# Designing a minibinder for a peptidase A2 domain-containing protein

This site poses two chemical problems at once. Its exposed backbone groups need hydrogen-bond partners when water is displaced, while its nonpolar side chains lie among charged ones that are costly to bury. The target is a peptidase A2 domain-containing protein from Desulfotalea psychrophila, and the binder has 66 residues.

Target sequence: MKMRFLSLFVLLFFLAVPGANGKNIGSSVNRAKKNITKITIINNQILIPVTLRHRGRSKRVYMVLDTGSSHTTIPYRYLKGMRANYGPKVVATVANGSKCYGRSVELDMLRVSTEHEYNFTVSTYPQSGSQNRGLLGVDFLKKHPFKIDFENKYIVWM

Starting binder: MSLAERIESAEILEADFFFKGDYLYLKLVTKTKIFDLKLKMVPASEAGPNGLPYVIVRGRESPKNN

The predicted pose of the binder on its target:
Amino acid sequence: MKMRFLSLFVLLFFLAVPGANGKNIGSSVNRAKKNITKITIINNQILIPVTLRHRGRSKRVYMVLDTGSSHTTIPYRYLKGMRANYGPKVVATVANGSKCYGRSVELDMLRVSTEHEYNFTVSTYPQSGSQNRGLLGVDFLKKHPFKIDFENKYIVWM
Amino acid sequence: MSLAERIESAEILEADFFFKGDYLYLKLVTKTKIFDLKLKMVPASEAGPNGLPYVIVRGRESPKNN
């Protein structure tokens, strides 16, 4: 599938996207180079492995790399089993103008390969549909310059 | 064609993202061309016709060569 300019920018959607099934969206971690992250490109979305740590527990998940979102968000299920300590209520305006309500959460850490942020605040929303993988937004990405190689499907952190 | 139309029609092989201040410096590499773009980040309420929260402030297109 060809990567077009608009596909580099993913709009934040809180409405369920019917029909997409992300079975087997796992991939082995590449051990060859520390500053390289292997990605999966499905339905013009870039899926990237992310490690979240909260209250001493860690989880590896796949998130959508989203240079069109100012803020990083995760689905509620990513915090299951982590004894989440939720902060203030938050609200987002989705693309059709309606509102979505969620909670702020300060993670102990969010990490992508060599790139990490400690005490990193994200928003979490009660999301419909199992296909919501969260958005890794500009609040993280602006601190970690990167290159995407679309042919070989990896990110190099610079 | 305009710069924007050429970018939209291109198959992108590589993209370099560098954020500084209110700007994104985006380098796009295709089979034949390199686009060097300076994008201003704007609030979603001010997004352009295609819904992107970026406006192209400056762009350069050059042949891909050594």

All structures, and all verdicts on whether a mutation helps, harms or leaves binding unchanged, are computed rather than measured. Each trial mutates the running best, initially the starting binder, and is compared with it. Residues are the binder's unless identified as the target's.

## The helix and the edge strand

Q: What do A4L and E8I in the helix do together with E11K in the following loop?

A: The score is essentially unchanged, so they are not kept. Position 4 has no stable contact either way. E8 grazes target R4 and F5, whereas I8 rests against target F14, and K11 gives up E11's contact with target K2. The binder sits differently, and gains may offset losses.

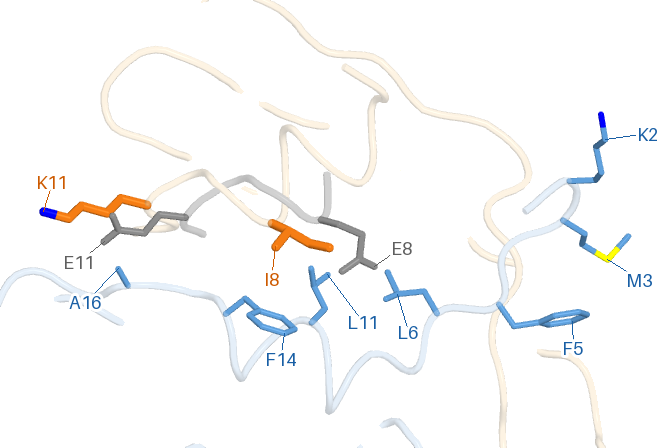
E8I and E11K, with old side chains gray, new ones orange, and target residues including K2, F5 and F14 blue. Here and below, any dashes link polar atoms that lie close in one sampled model; some don't hold up in repeat predictions, and the text doesn't count them.

Q: How does E14R in the first strand fare with M41L in the third and G51L in a loop?

A: By the model, the variant is about as likely to bind, and the running best stands. R14 lies against target D149, replacing E14's salt bridge to target K147. Positions 41 and 51 remain marginal. P49, N50 and L52 gain backbone hydrogen bonds to target S70 or G68, perhaps balancing lost contacts with target M3, F5 and L8.

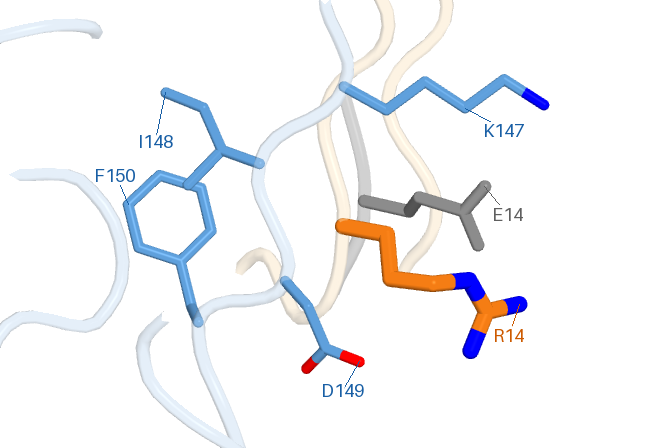
E14R beside target K147, I148, D149 and F150.

Q: What happens with the helix mutation E8L alone?

A: It is computed to be unfavorable and is dropped. Leucine meets target F14 instead of brushing target R4 and F5, while I7, E11 and I12 lose contacts with target F5, K2 and M3, respectively. A new nonpolar contact is not enough here, though the cause of the decline is uncertain.

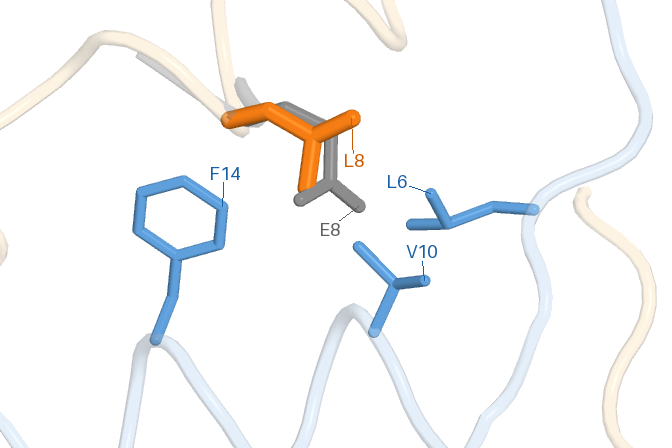
E8L near target L6, V10 and F14, with the old binder overlaid on the new pose.

Q: What follows from I7L, which swaps one isomer for another in the helix?

A: This design is far inferior by the score and is discarded. I7 sits against target F5, but L7 finds no lasting partner, and N50 leaves target L6. Side-chain shape may matter, but the contacts do not explain so large a drop: the second trial loses the same I7 contact without penalty.

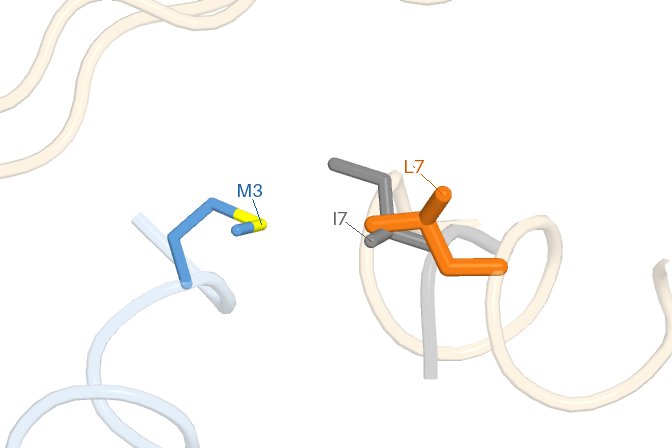
I7L near target M3, with the old binder overlaid on the new pose.

Q: What if E8L comes with D16T in the first strand and N65K in the tail?

A: The combination is superior by the score and becomes the running best. L8 now meets target L15, position 16 moves from target K147 to M158, and position 65 has no steady contact before or after. Threonine's methyl group plausibly suits methionine. The three contacts lost with E8L alone disappear again, so their loss cannot by itself explain that earlier decline. D16T, N65K or both appear to make the difference, but neither is isolated.

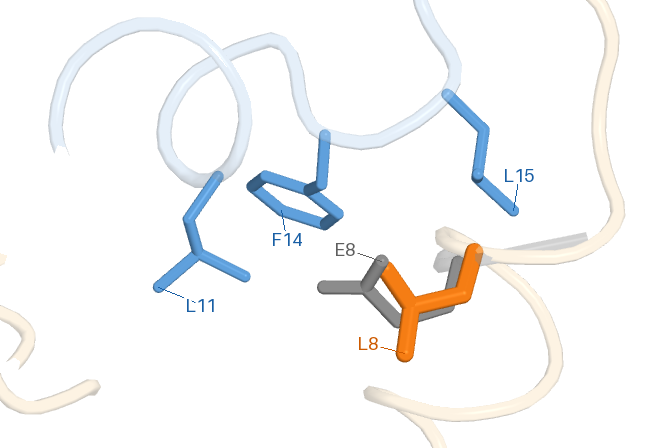
E8L near target L11, F14 and L15, with the old binder overlaid on the new pose.

## Around target F150

Q: With those three mutations carried forward, what does L13V do in the first strand?

A: It is computed to be neutral and is not adopted. Both residues form a backbone hydrogen bond with target F150, which probably explains the tolerance, since strand pairing uses main-chain atoms.

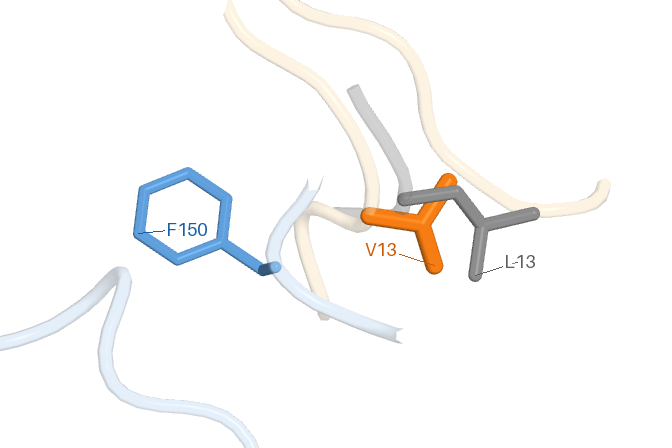
L13V beside target F150.

Q: How does A10L, in the loop after the helix, compare?

A: It scores about level, so alanine stays. A10 only skims target L15, and leucine makes no persistent contact, so its extra nonpolar surface apparently goes unused.

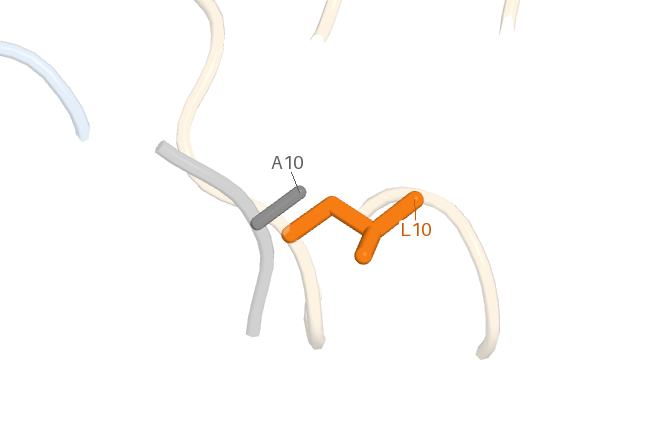
A10L, with no target residue near enough to draw.

Q: What is the effect of I12F in the same loop?

A: The model finds binding about equally likely, and isoleucine is retained. Both side chains lie against target F150, while the second partner changes from target A16 to L11. This patch seems to accept either an aliphatic or an aromatic group.

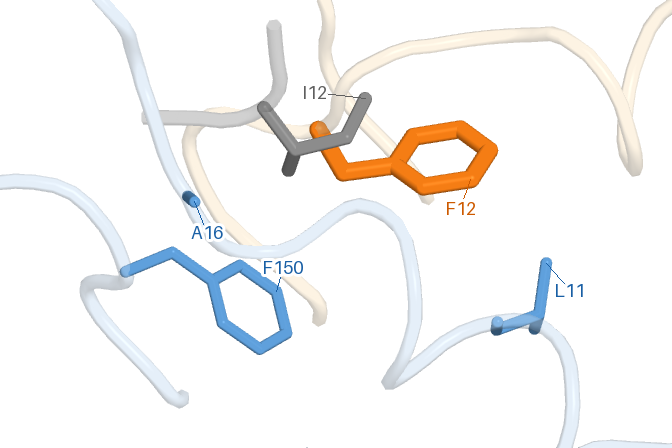
I12F among target L11, A16 and F150.

## Around target T67 and the nearby helices

Q: What does L52M do in the loop before the fourth strand?

A: The score hardly moves, and the running best is unchanged. L52 touches target L8, whereas the more flexible methionine settles on nothing. That side-chain contact appears dispensable.

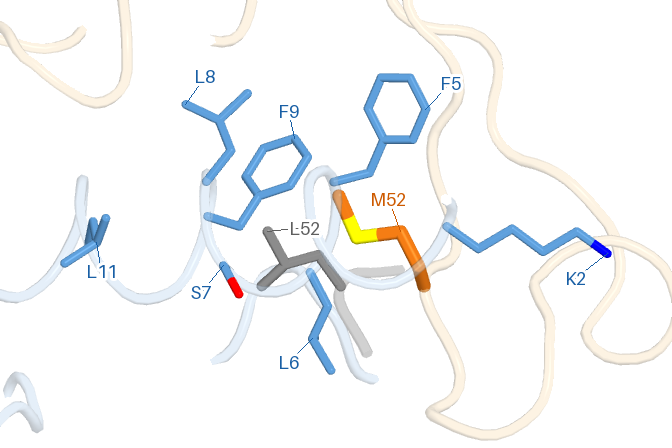
L52M near target residues including L6, S7, L8 and F9.

Q: How does F19R in the first strand fare?

A: By the model, it is less likely to bind, so phenylalanine stays. The ring nestles against target T67, V138, L141 and K142, of which arginine keeps only K142. F17 also exchanges target I148 for L141. A positive charge probably suits this largely nonpolar patch poorly, especially beside a lysine.

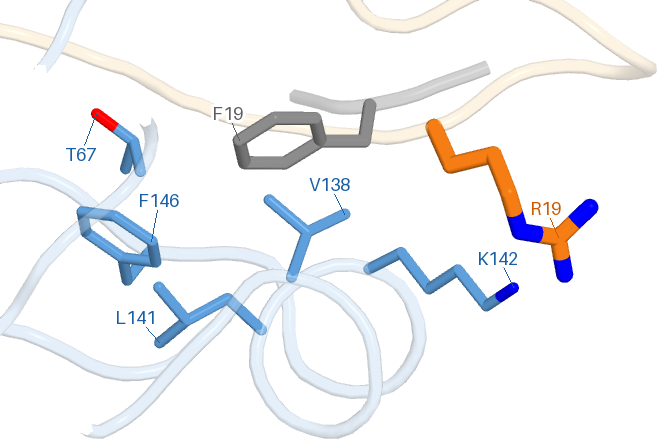
F19R facing target T67, V138, L141, K142 and F146.

Q: What results from combining I12F and T16S with Y54E in the fourth strand?

A: The set is computed to be strongly unfavorable and is rejected. F12 keeps target F150 and trades target A16 for L15. S16 loses target M158 and only grazes target F146 and K147. Y54 leans on target T67 and hydrogen-bonds to its backbone, but glutamate does neither. Since I12F alone is neutral, suspicion falls on the other two mutations, which this trial cannot separate.

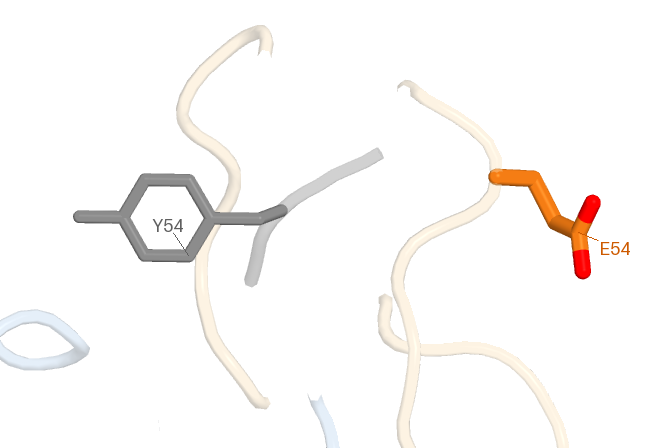
Y54E, with the old binder overlaid on the new pose and no target residue near enough to draw.

## The target's N-terminal segment

Q: What does E11S change in the loop after the helix?

A: Very little by the score, so it is not kept. Serine loses glutamate's contact with target P18, while V55 gains one with target F5. The acidic side chain seems unnecessary.

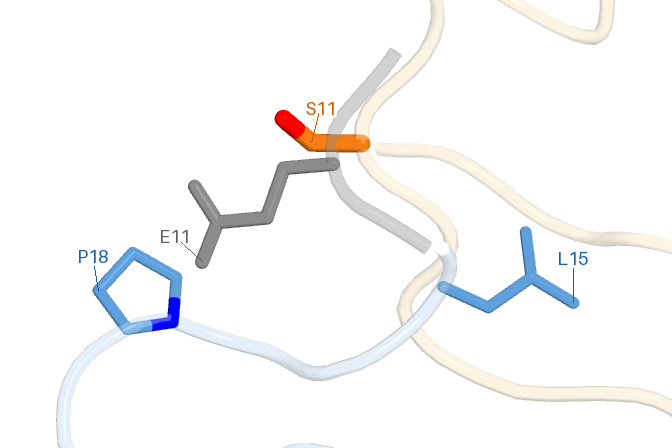
E11S near target L15 and P18.

Q: How does the helix respond to L8V?

A: The computed effect is neutral, and leucine remains. As the binder shifts, valine meets target V10 in place of L15, suggesting that one nonpolar contact can substitute for another here.

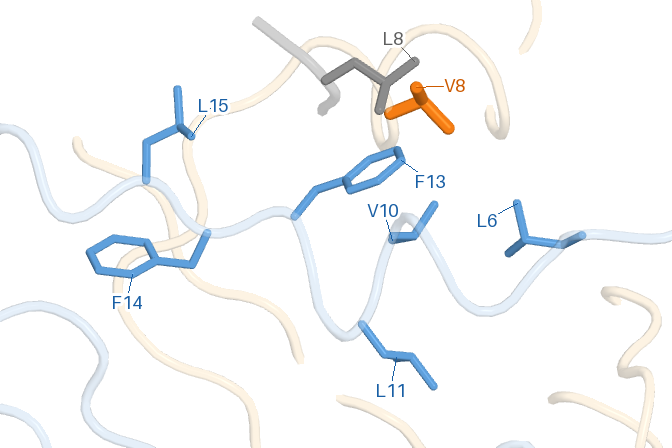
L8V near target residues including V10, F14 and L15.

## The target loop from T67 to H71

Q: What happens with G51R, in the loop before the fourth strand?

A: The model rates it more likely to bind, making it the running best. Glycine has no stable contact, and arginine merely brushes target G68 and S70. Its neighbors change more: P49 meets target A92, and N50 and L52 hydrogen-bond to the backbone of target H71 and G68, respectively, although P53 leaves target G68. The benefit may come from repositioning the loop.

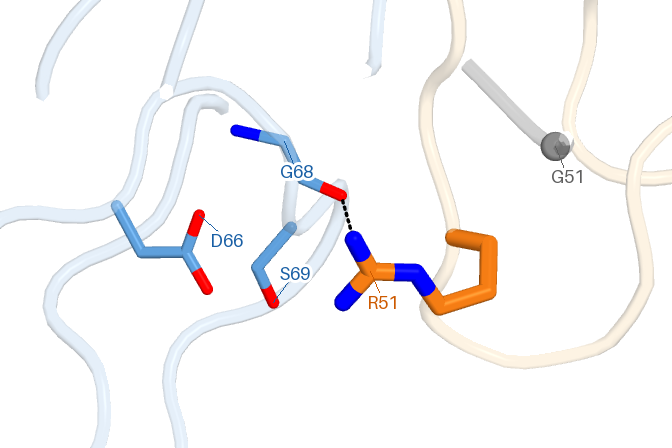
G51R near target D66, G68 and S69, with the old binder overlaid on the new pose.

Q: With R51 carried forward, what does Y54I do in the fourth strand?

A: It is markedly inferior by the score, so tyrosine stays. Isoleucine forms a backbone hydrogen bond with target L6 but loses both interactions with target T67. The adjoining binder loop gains some packing, yet loses its contact with target A92 and its hydrogen bond to target H71. Tyrosine's reach and hydroxyl, which both isoleucine and glutamate lack, probably matter.

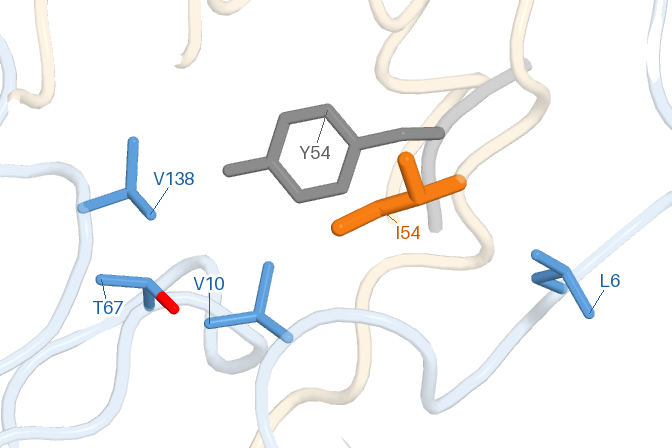
Y54I near target L6, V10, T67 and V138.

Q: What is the effect of N50G in that adjoining loop?

A: It roughly ties with the running best by the score and is not adopted. The hydrogen bond to target H71 disappears, as does P49's contact with target A92. Glycine keeps the backbone bond to target S70 and adds another to that residue, which may compensate.

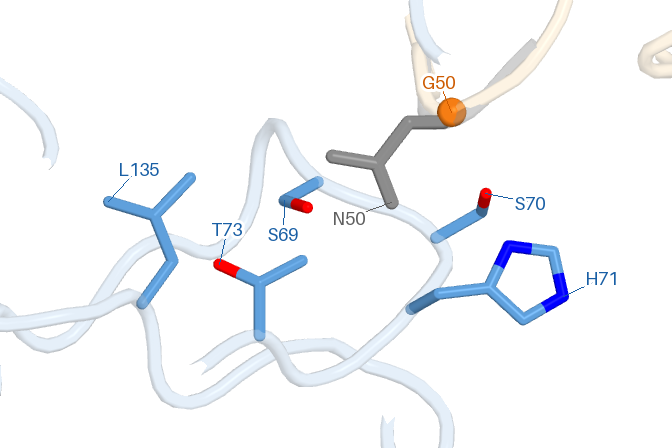
N50G near target S69, S70, H71, T73 and L135.

## The whole interface

The overall best design carries E8L, D16T, G51R and N65K. It is superior to the starting binder by the score, and its interface is predicted with confidence.

Final sequence: MSLAERILSAEILEATFFFKGDYLYLKLVTKTKIFDLKLKMVPASEAGPNRLPYVIVRGRESPKKN

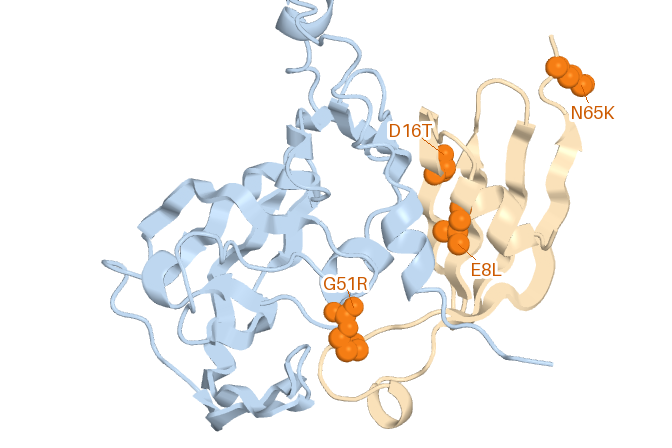
The final complex, with the target pale blue, the binder pale orange and the mutated side chains as orange spheres.

The predictions favor an edge strand whose backbone at positions 13, 15 and 17 pairs with target F150, I148 and F146. Nonpolar side chains accompany it: isoleucine or phenylalanine at 12 against target F150, F17 against target F146 and I148, and F19 against target V138, L141 and K142. T16 meets target M158, though its individual value is unresolved.

They also favor tyrosine at 54 against target T67, and a loop at 49 to 52 that hydrogen-bonds to target G68, S70 and H71, with arginine preferred to glycine at 51. Positions 10, 11, 13, 50 and 52 tolerate the substitutions tried. The modelled results argue against arginine at 19, replacing Y54, exchanging I7 for leucine, and assuming that extra nonpolar surface on the helix will help by itself.